# Reshaping a minibinder against the ribosomal protein uS15m

A histidine stands out on one helix of our target site, on a surface it shares with lysines, leucines and a run of prolines. The target is small ribosomal subunit protein uS15m from Laticauda laticaudata, possibly just one domain of it, and the binder is a helical miniprotein of 65 residues.

Target sequence: MPGLSRKKKKREKVKMKKEQLAAKVRRSPSDCGSAEVQVAYLTAMILTLKEHLHMHPKDKVNLTHMMIATDRRTVLLKYLRNTRYDTFENTCKQLGIEYLPPPQYRRKITRRAAVKKEFRAMVG

Starting binder: MSEEEMREKLKEYVAEMRRLAKERGPQYGWLLVDMAEIVEYHIAEGKDDEDAIEMAEIVLRRVNR

Co-folded model of the target and the binder:
């Protein structure tokens, strides 16, 4: 009865994809914590979740997992773009992440008169 | 909603998500591209239209508010 082997096979596939992608961006064999390696791990998770949602579109729990993983990856990608731009470009190129240009500045000249903020540190 | 209306709504959502991804940049853009690809897959397969609509609406609601 192959039931347990199917779960193991799925987890092993994800692990293989994580290592495959991490190898493309890793700076040294011991690098397991850098932002670009974390982006690679999250990309592998996102790709696996997209394949799952193709087959199981009713699975809103895994939709939520994909959205969380994408949010985490976006934070790391924005960090890399702002601090180590060459690494950011290489990471997107190696992992097949579509390059999105920096946001066009849209003047949000909205009325802020209703904002009752005790924090003046909020960036406008 | 008929199957034809749902299919048209899905196409409208894909177009909106891809447009927003280019306009809003990376803050939400990578999520919008990923969801557009999932919805396009379901359009091409011609099944699960209601679930695809729900997924698209969840993402658009998050991005817009």
């Amino acid at each position: 009865m192959p039931g347990l082997s199917r779960k193991k096979k799925k987890r092993e596939k994800v692990k293989m994809k994580k290592e495959q992608l991490a190898a493309k961006v890793r700076r040294s064999p011991s690098d397991c914590g850098s932002a670009e390696v974390q982006v690679a791990y999250l990309t592998a998770m996102i790709l696996t979740l997209k394949e799952h949602l193709h087959m199981h579109p009713k699975d809103k729990v895994n939709l939520t997992h994909m959205m969380i993983a994408t949010d985490r990856r976006t934070v790391l990608l924005k960090y890399l773009r702002n601090t180590r731009y060459d690494t950011f470009e290489n990471t997107c190129k190696q992992l097949g992440i579509e390059y999105l240009p920096p946001p066009q500045y849209r003047r949000k000249i909205t009325r802020r008169a209703a904002v009752k903020k005790e924090f003046r540190a909020m960036v406008g | 909603m008929s199957e034809e209306e749902m299919r048209e709504k899905l196409k409208e959502y894909v177009a909106e998500m891809r447009r927003l991804a280019k306009e809003r940049g990376p803050q939400y853009g990578w999520l919008l591209v990923d969801m557009a690809e999932i919805v396009e897959y379901h359009i091409a397969e011609g099944k699960d239209d209601e679930d695809a609509i729900e997924m698209a609406e969840i993402v658009l609601r998050r991005v817009n508010r």

Nothing here is measured: the structures are computed, and each effect comes from comparing modelled interfaces. Every mutant is made from the best design so far, the template, and its replacements carry forward only if it becomes the new template. Residues belong to the binder unless marked as the target's.

1. With Glu37Asp + Glu54Lys + Met55Gln in place, predicted binding falls. Asp37 keeps the salt bridge to target Lys50, but Lys54 loses the one to target Lys60, whose charge it now shares. Gln55 gains a hydrogen bond to the backbone of target Pro57 while letting go of target Leu63. Either loss could matter.

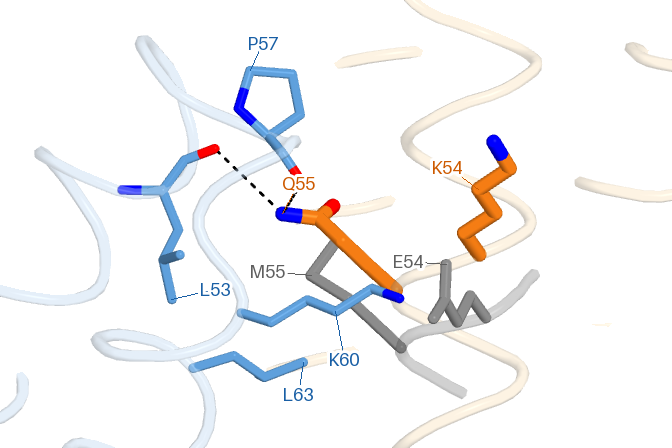
Met55Gln and Glu54Lys beside target Pro57, Lys60 and Leu63, with old side chains gray, new ones orange and target residues blue. The close-ups each come from a single predicted structure, whose polar contacts are dashed; only those that persist from model to model count as bonds in the text.

2. Under Glu23Asp + Arg24Met + Asp51Leu, modelled affinity goes down sharply. In the template, Asp51 rests against target Pro57 and Lys58, while the other two residues make little or no contact. The mutant cannot be placed on the target with confidence, so there are no new contacts to explain the drop.

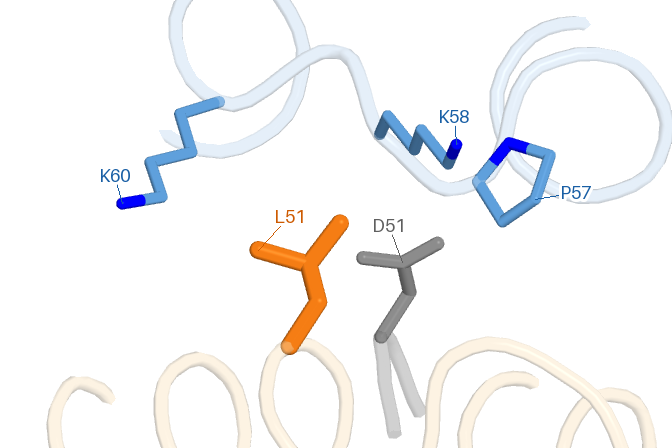
Asp51Leu with target Pro57, Lys58 and Lys60.

3. Leu31Val in the binder is expected to lower affinity greatly. Leu31, on the second helix, lies against target Met67 and Thr70, whereas valine reaches only the threonine. Trp30 also loses target Leu100, and Asp34 its salt bridge to target Arg73. The shorter, branched side chain probably leaves this hydrophobic patch poorly filled.

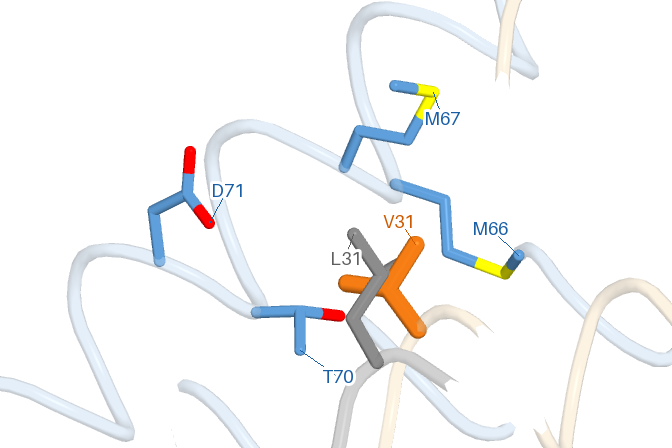
Leu31Val with target Met66, Met67, Thr70 and Asp71.

4. Ala21Ser + Gly25Leu + Arg62Met: predicted binding deteriorates steeply against the template. Positions 21 and 25 give up their faint contacts around target Leu100. On the third helix, Met62 still meets target Met67 but cannot keep arginine's salt bridge to target Asp71. That loss may contribute, as may strain from replacing a flexible loop glycine.

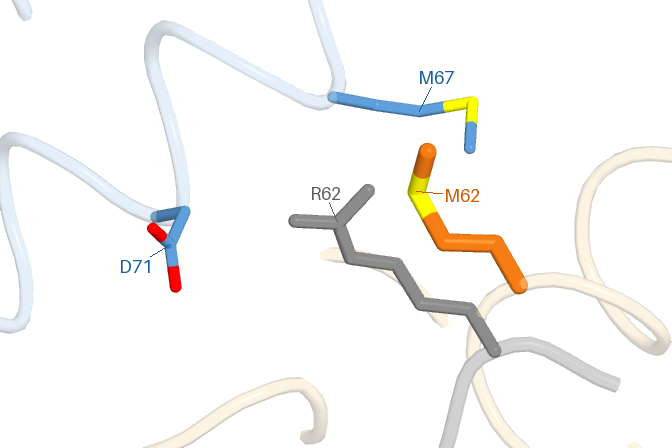
Arg62Met with target Met67 and Asp71.

5. With Pro26Tyr + Gln27Thr + Glu54Trp in place, computed binding stays level. Pro26, in the loop before the second helix, touches target Leu100 and Pro103. Tyrosine extends this to target Lys78, Arg81, Pro101 and Pro102, and its backbone hydrogen bonds with that of target Pro101. Thr27 remains marginal, and Trp54 trades the salt bridge with target Lys60 for nonpolar contact. Gains and losses may cancel.

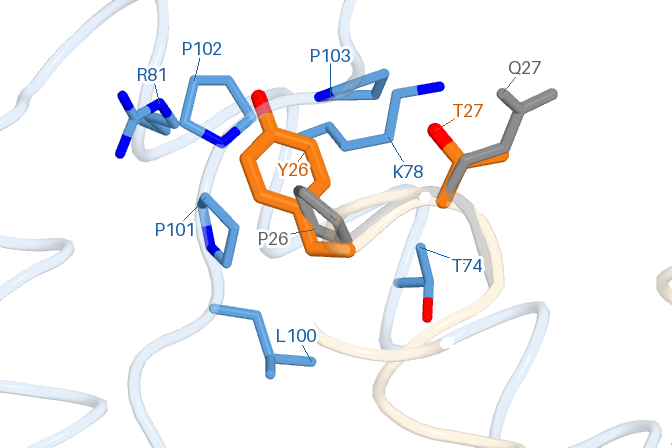
Pro26Tyr and Gln27Thr with target Lys78, Arg81 and Leu100 through Pro103.

6. Under Tyr41Thr, predicted affinity goes down. Both side chains touch target His54 from the second helix, but threonine offers it much less surface. Although Glu45 picks up a hydrogen bond to that histidine, His42 loses contact with it and with the backbone of target Leu53. The ring seems to help seat this end of the helix.

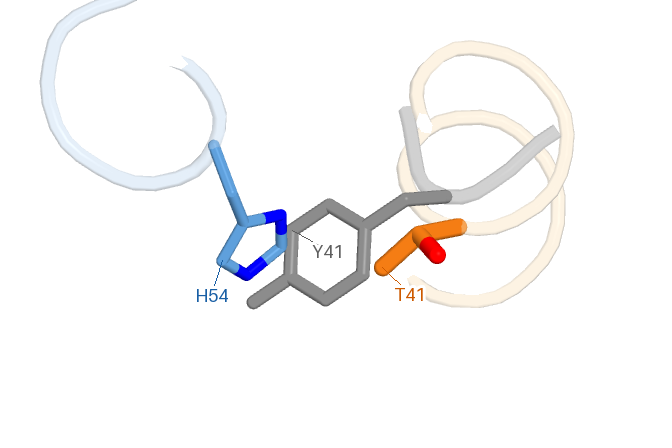
Tyr41Thr with target His54.

7. Pro26Phe in the binder is expected to raise affinity, and this mutant becomes the template. Like tyrosine before it, phenylalanine spreads across target Lys78, Arg81 and Leu100 through Pro103, with a backbone hydrogen bond to target Pro101. The gain plausibly reflects both the larger nonpolar surface and a backbone NH, which proline lacks.

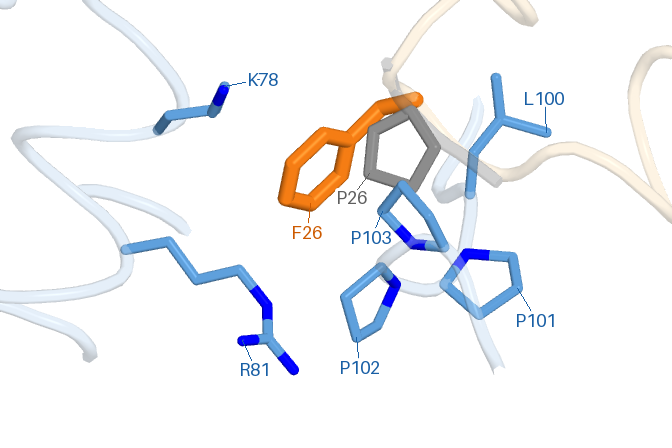
Pro26Phe with target Lys78, Arg81 and Leu100 through Pro103.

8. Arg24Phe + Gln27Phe + Asp51Tyr: modelled binding holds steady, and the template stays. Phe24 only grazes target Pro103, as arginine did, and Tyr51 meets the same target Pro57 and Lys58 as aspartate. Phe27 settles onto target Lys78 and Pro103, but Phe26 slips off target Leu100. The extra rings bring no net benefit.

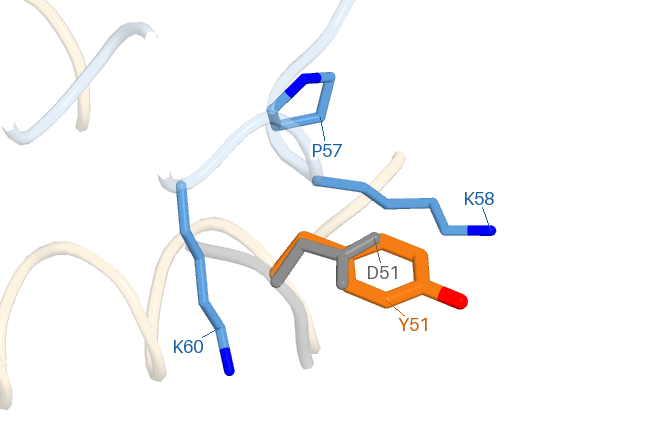
Asp51Tyr with target Pro57, Lys58 and Lys60.

9. With Asp48Gln in place, predicted binding falls. Asp48, in the loop before the third helix, leans on target Pro57, while glutamine finds no lasting partner. The short acidic side chain may fit this turn better, and its charge may suit the lysine-rich surface nearby.

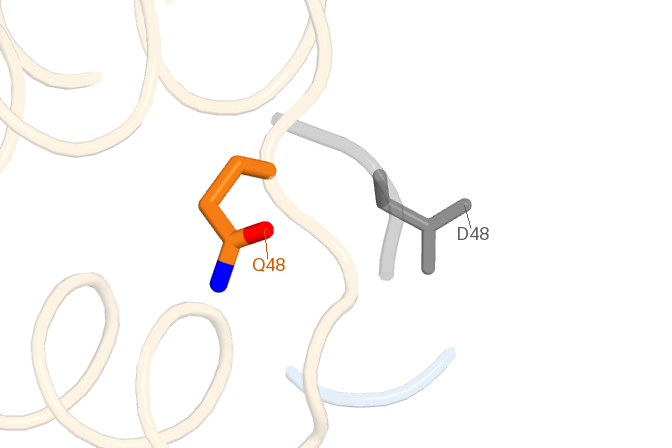
Asp48Gln, with the old binder laid onto the new pose and no target residue near enough to draw.

10. Under Arg65Asp, computed affinity holds steady, so the replacement is set aside. Neither side chain at the binder's last position makes a stable contact, which probably explains why reversing the charge matters so little. Elsewhere, Glu23 gains a backbone hydrogen bond with target Gln104, and Phe26 loses target Leu100.

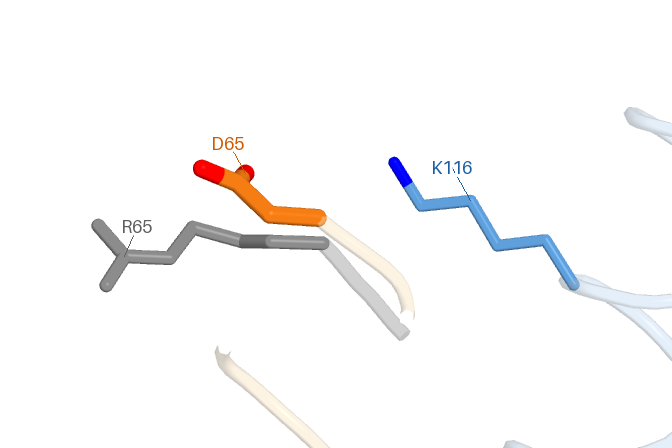
Arg65Asp with target Lys116.

11. Gln27Glu + Asp51Ala + Arg65Asp in the binder is expected to raise affinity, and all three enter the template. Where glutamine only brushed the surface, Glu27 forms a salt bridge with target Lys78 and lies against target Pro103. Ala51 keeps target Pro57 but drops target Lys58. Since Arg65Asp alone is neutral, the new charge pair is an attractive explanation, though Asp51Ala could share the credit.

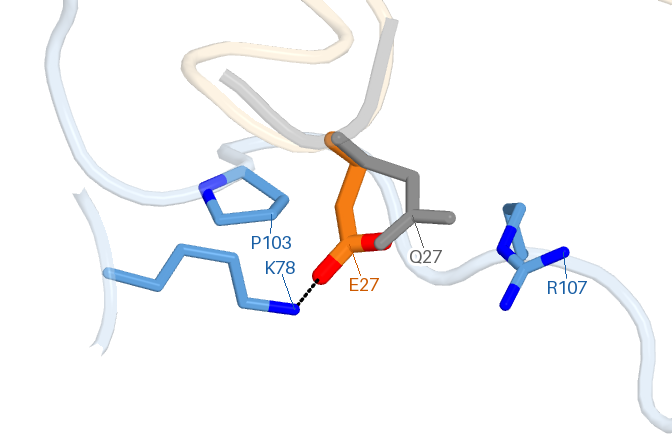
Gln27Glu with target Lys78, Pro103 and Arg107.

12. Arg62Tyr: predicted binding holds steady against the template, which keeps its arginine. Tyrosine preserves the contact with target Met67 and replaces the salt bridge to target Asp71 with packing and a hydrogen bond. A neutral donor apparently serves this aspartate about as well as a charged one.

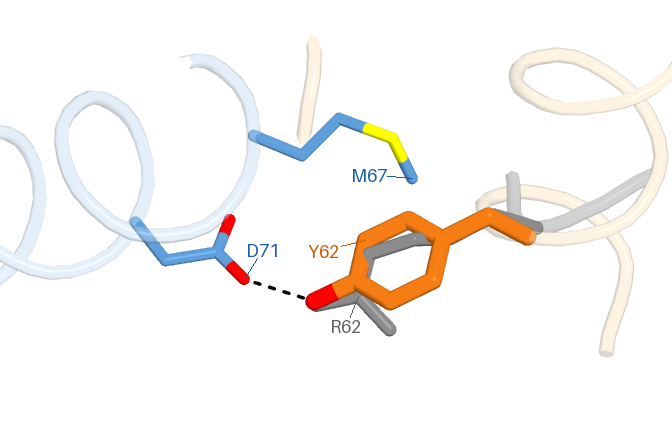
Arg62Tyr with target Met67 and Asp71.

13. With Val33Tyr in place, modelled binding rises, giving a new template. Val33, on the second helix, hardly reaches target Glu98. The larger tyrosine rests on target Leu100, probably covering nonpolar surface that Phe26 no longer touches. Glu37 also gains a hydrogen bond to target His54.

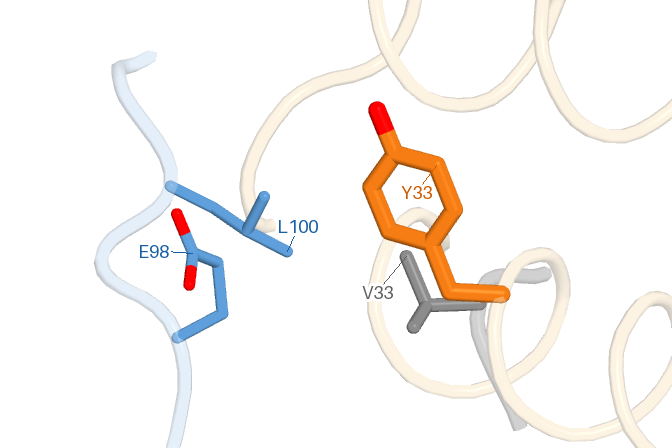
Val33Tyr with target Glu98 and Leu100.

14. Under Lys22Ser + Glu23Trp + Tyr41Thr, predicted affinity goes down. Ser22 loses a glancing contact with target Gln104, while Trp23 keeps the backbone hydrogen bond there and adds packing against target Gln104 and Tyr105. With Thr41 present, His42 again loses its packing on target His54. Tyr41Thr is unfavorable alone, making it the likeliest cause.

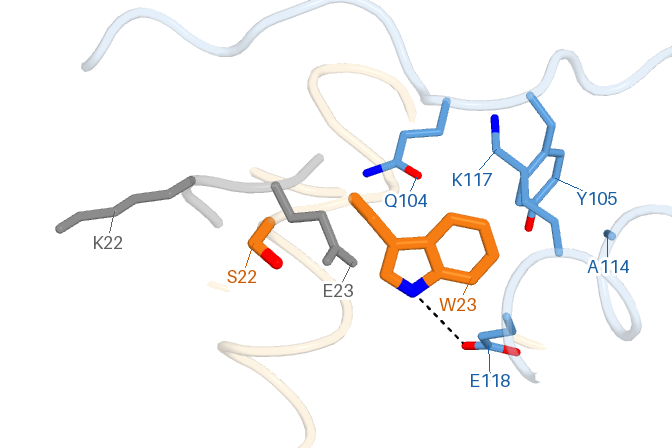
Glu23Trp and Lys22Ser with target Gln104, Tyr105 and Lys117.

15. Leu31Asn in the binder is expected to lower affinity. Asparagine retains leucine's contact with target Met67, adds target Thr70 and hydrogen bonds to target Asp71. However, Glu37 loses its salt bridge to target Lys50, and Met55 leaves target Leu53. Partly burying a polar amide may cost more than its hydrogen bond returns.

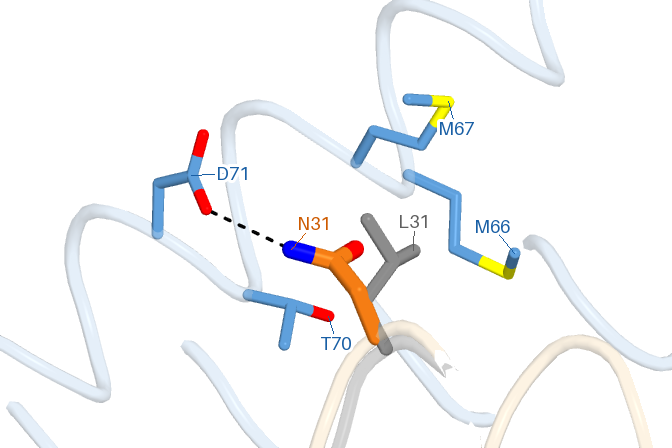
Leu31Asn with target Met66, Met67, Thr70 and Asp71.

16. Arg62Tyr, now alongside Tyr33: computed binding holds steady, and the template is unchanged. The ring again lies against target Met67 and hydrogen bonds to target Asp71 in place of the salt bridge, while Leu31 regains target Thr70. The two side chains look interchangeable in both backgrounds.

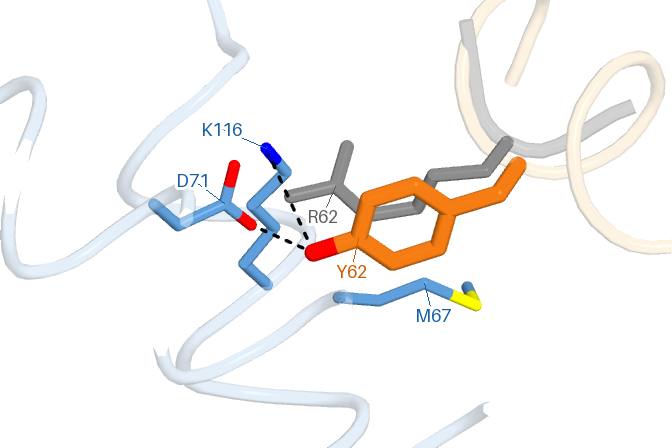
Arg62Tyr with target Met67, Asp71 and Lys116.

17. With Trp30Thr + Tyr41Thr + Arg62Met in place, predicted binding falls steeply. Trp30 nestles among target Thr74, Leu77, Ile97 and Leu100 and hydrogen bonds to the backbone of target Glu98. Threonine manages only a hydrogen bond to target Arg73, and Phe26 shifts away from target Pro101. The vacated pocket probably matters, but Thr41 is costly alone and Met62 abandons target Asp71, so the blame cannot be divided.

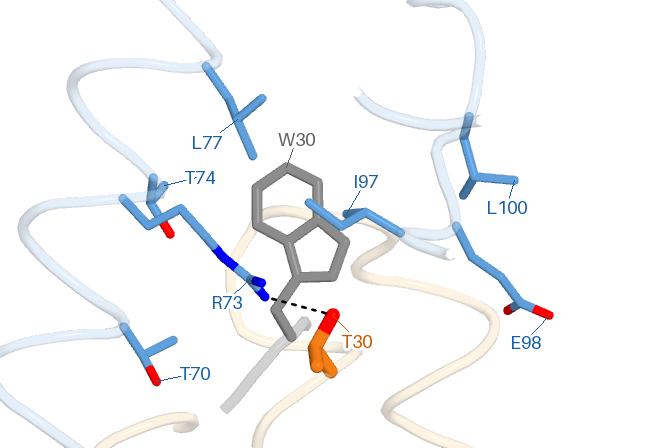
Trp30Thr with target Arg73, Thr74, Leu77, Ile97, Glu98 and Leu100.

18. Under Lys22Gly + Leu31Gln + Met55Leu, modelled affinity goes down. Position 22 stays peripheral. Gln31 behaves like asparagine, touching target Met67 and Thr70 and hydrogen bonding to target Asp71. Leu55 keeps target Pro57 and Leu63 but misses target Leu53, which methionine reaches. The result fits a preference for leucine at 31, without isolating it.

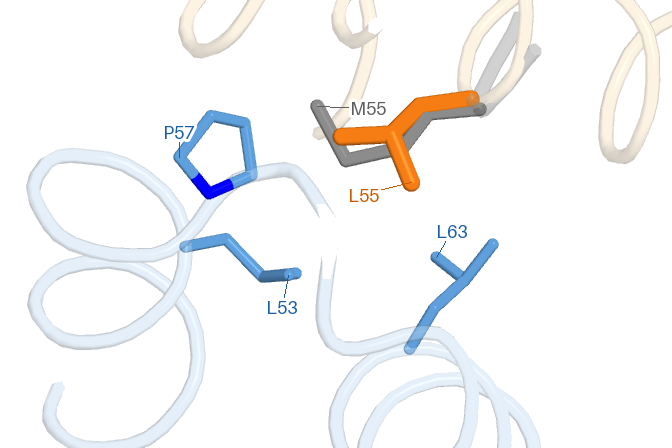
Met55Leu with target Leu53, Pro57 and Leu63.

19. Phe26Met in the binder is expected to leave affinity intact, so phenylalanine stays. Methionine keeps target Lys78 and Arg81 and the backbone hydrogen bond to target Pro101, exchanging the packing along the proline run for target Leu77 and Leu100. A large nonpolar side chain seems sufficient, aromatic or not.

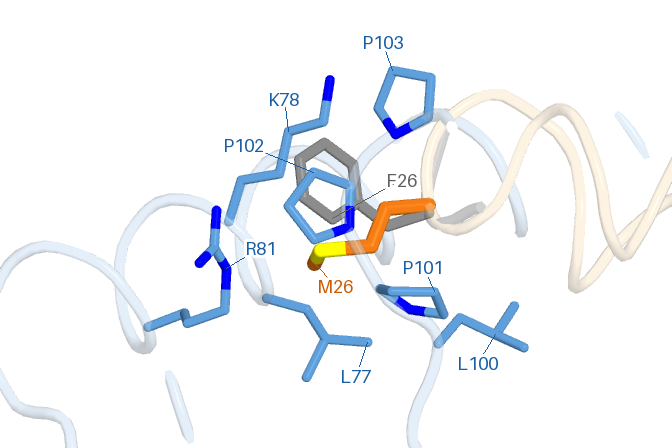
Phe26Met with target Leu77, Lys78, Arg81 and Leu100 through Pro103.

The best design is mutant 13, which carries Pro26Phe + Gln27Glu + Val33Tyr + Asp51Ala + Arg65Asp. It is predicted to bind far better than the starting binder, with a confidently modelled interface.

Final binder: MSEEEMREKLKEYVAEMRRLAKERGFEYGWLLYDMAEIVEYHIAEGKDDEAAIEMAEIVLRRVND

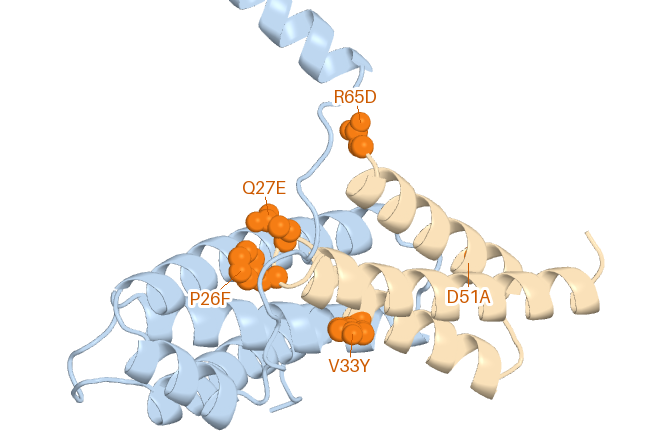
The final complex, with the target pale blue, the binder pale orange and side chains that differ from the start as orange spheres.

So what does this target want? The predictions favor generous nonpolar cover around its Leu100 and proline run: phenylalanine or methionine at binder position 26, with a backbone NH for target Pro101, and tyrosine at 33. Trp30 fills the neighboring pocket, though it is never replaced alone. Further along, they favor Leu31 against target Met67, Tyr41 against target His54 and Asp48 beside target Pro57, with Ile38, Met55 and Ile58 supplying the packing in between.

Among polar contacts, the preferred models set acids against the target's lysines: Glu27 with target Lys78, Asp34 and Glu37 with target Lys50, and Glu54 with target Lys60, although none of these pairs is tested in isolation. Position 62 can offer target Asp71 either arginine or tyrosine, and position 65 tolerates either charge.

The predictions argue against shorter or polar residues at 31, threonine at 41 and glutamine at 48. Methionine at 62 appears only in combinations that fare much worse, so it deserves caution. Extra rings or hydrogen bonds are no guarantee of higher predicted affinity, especially when existing packing is lost along the way.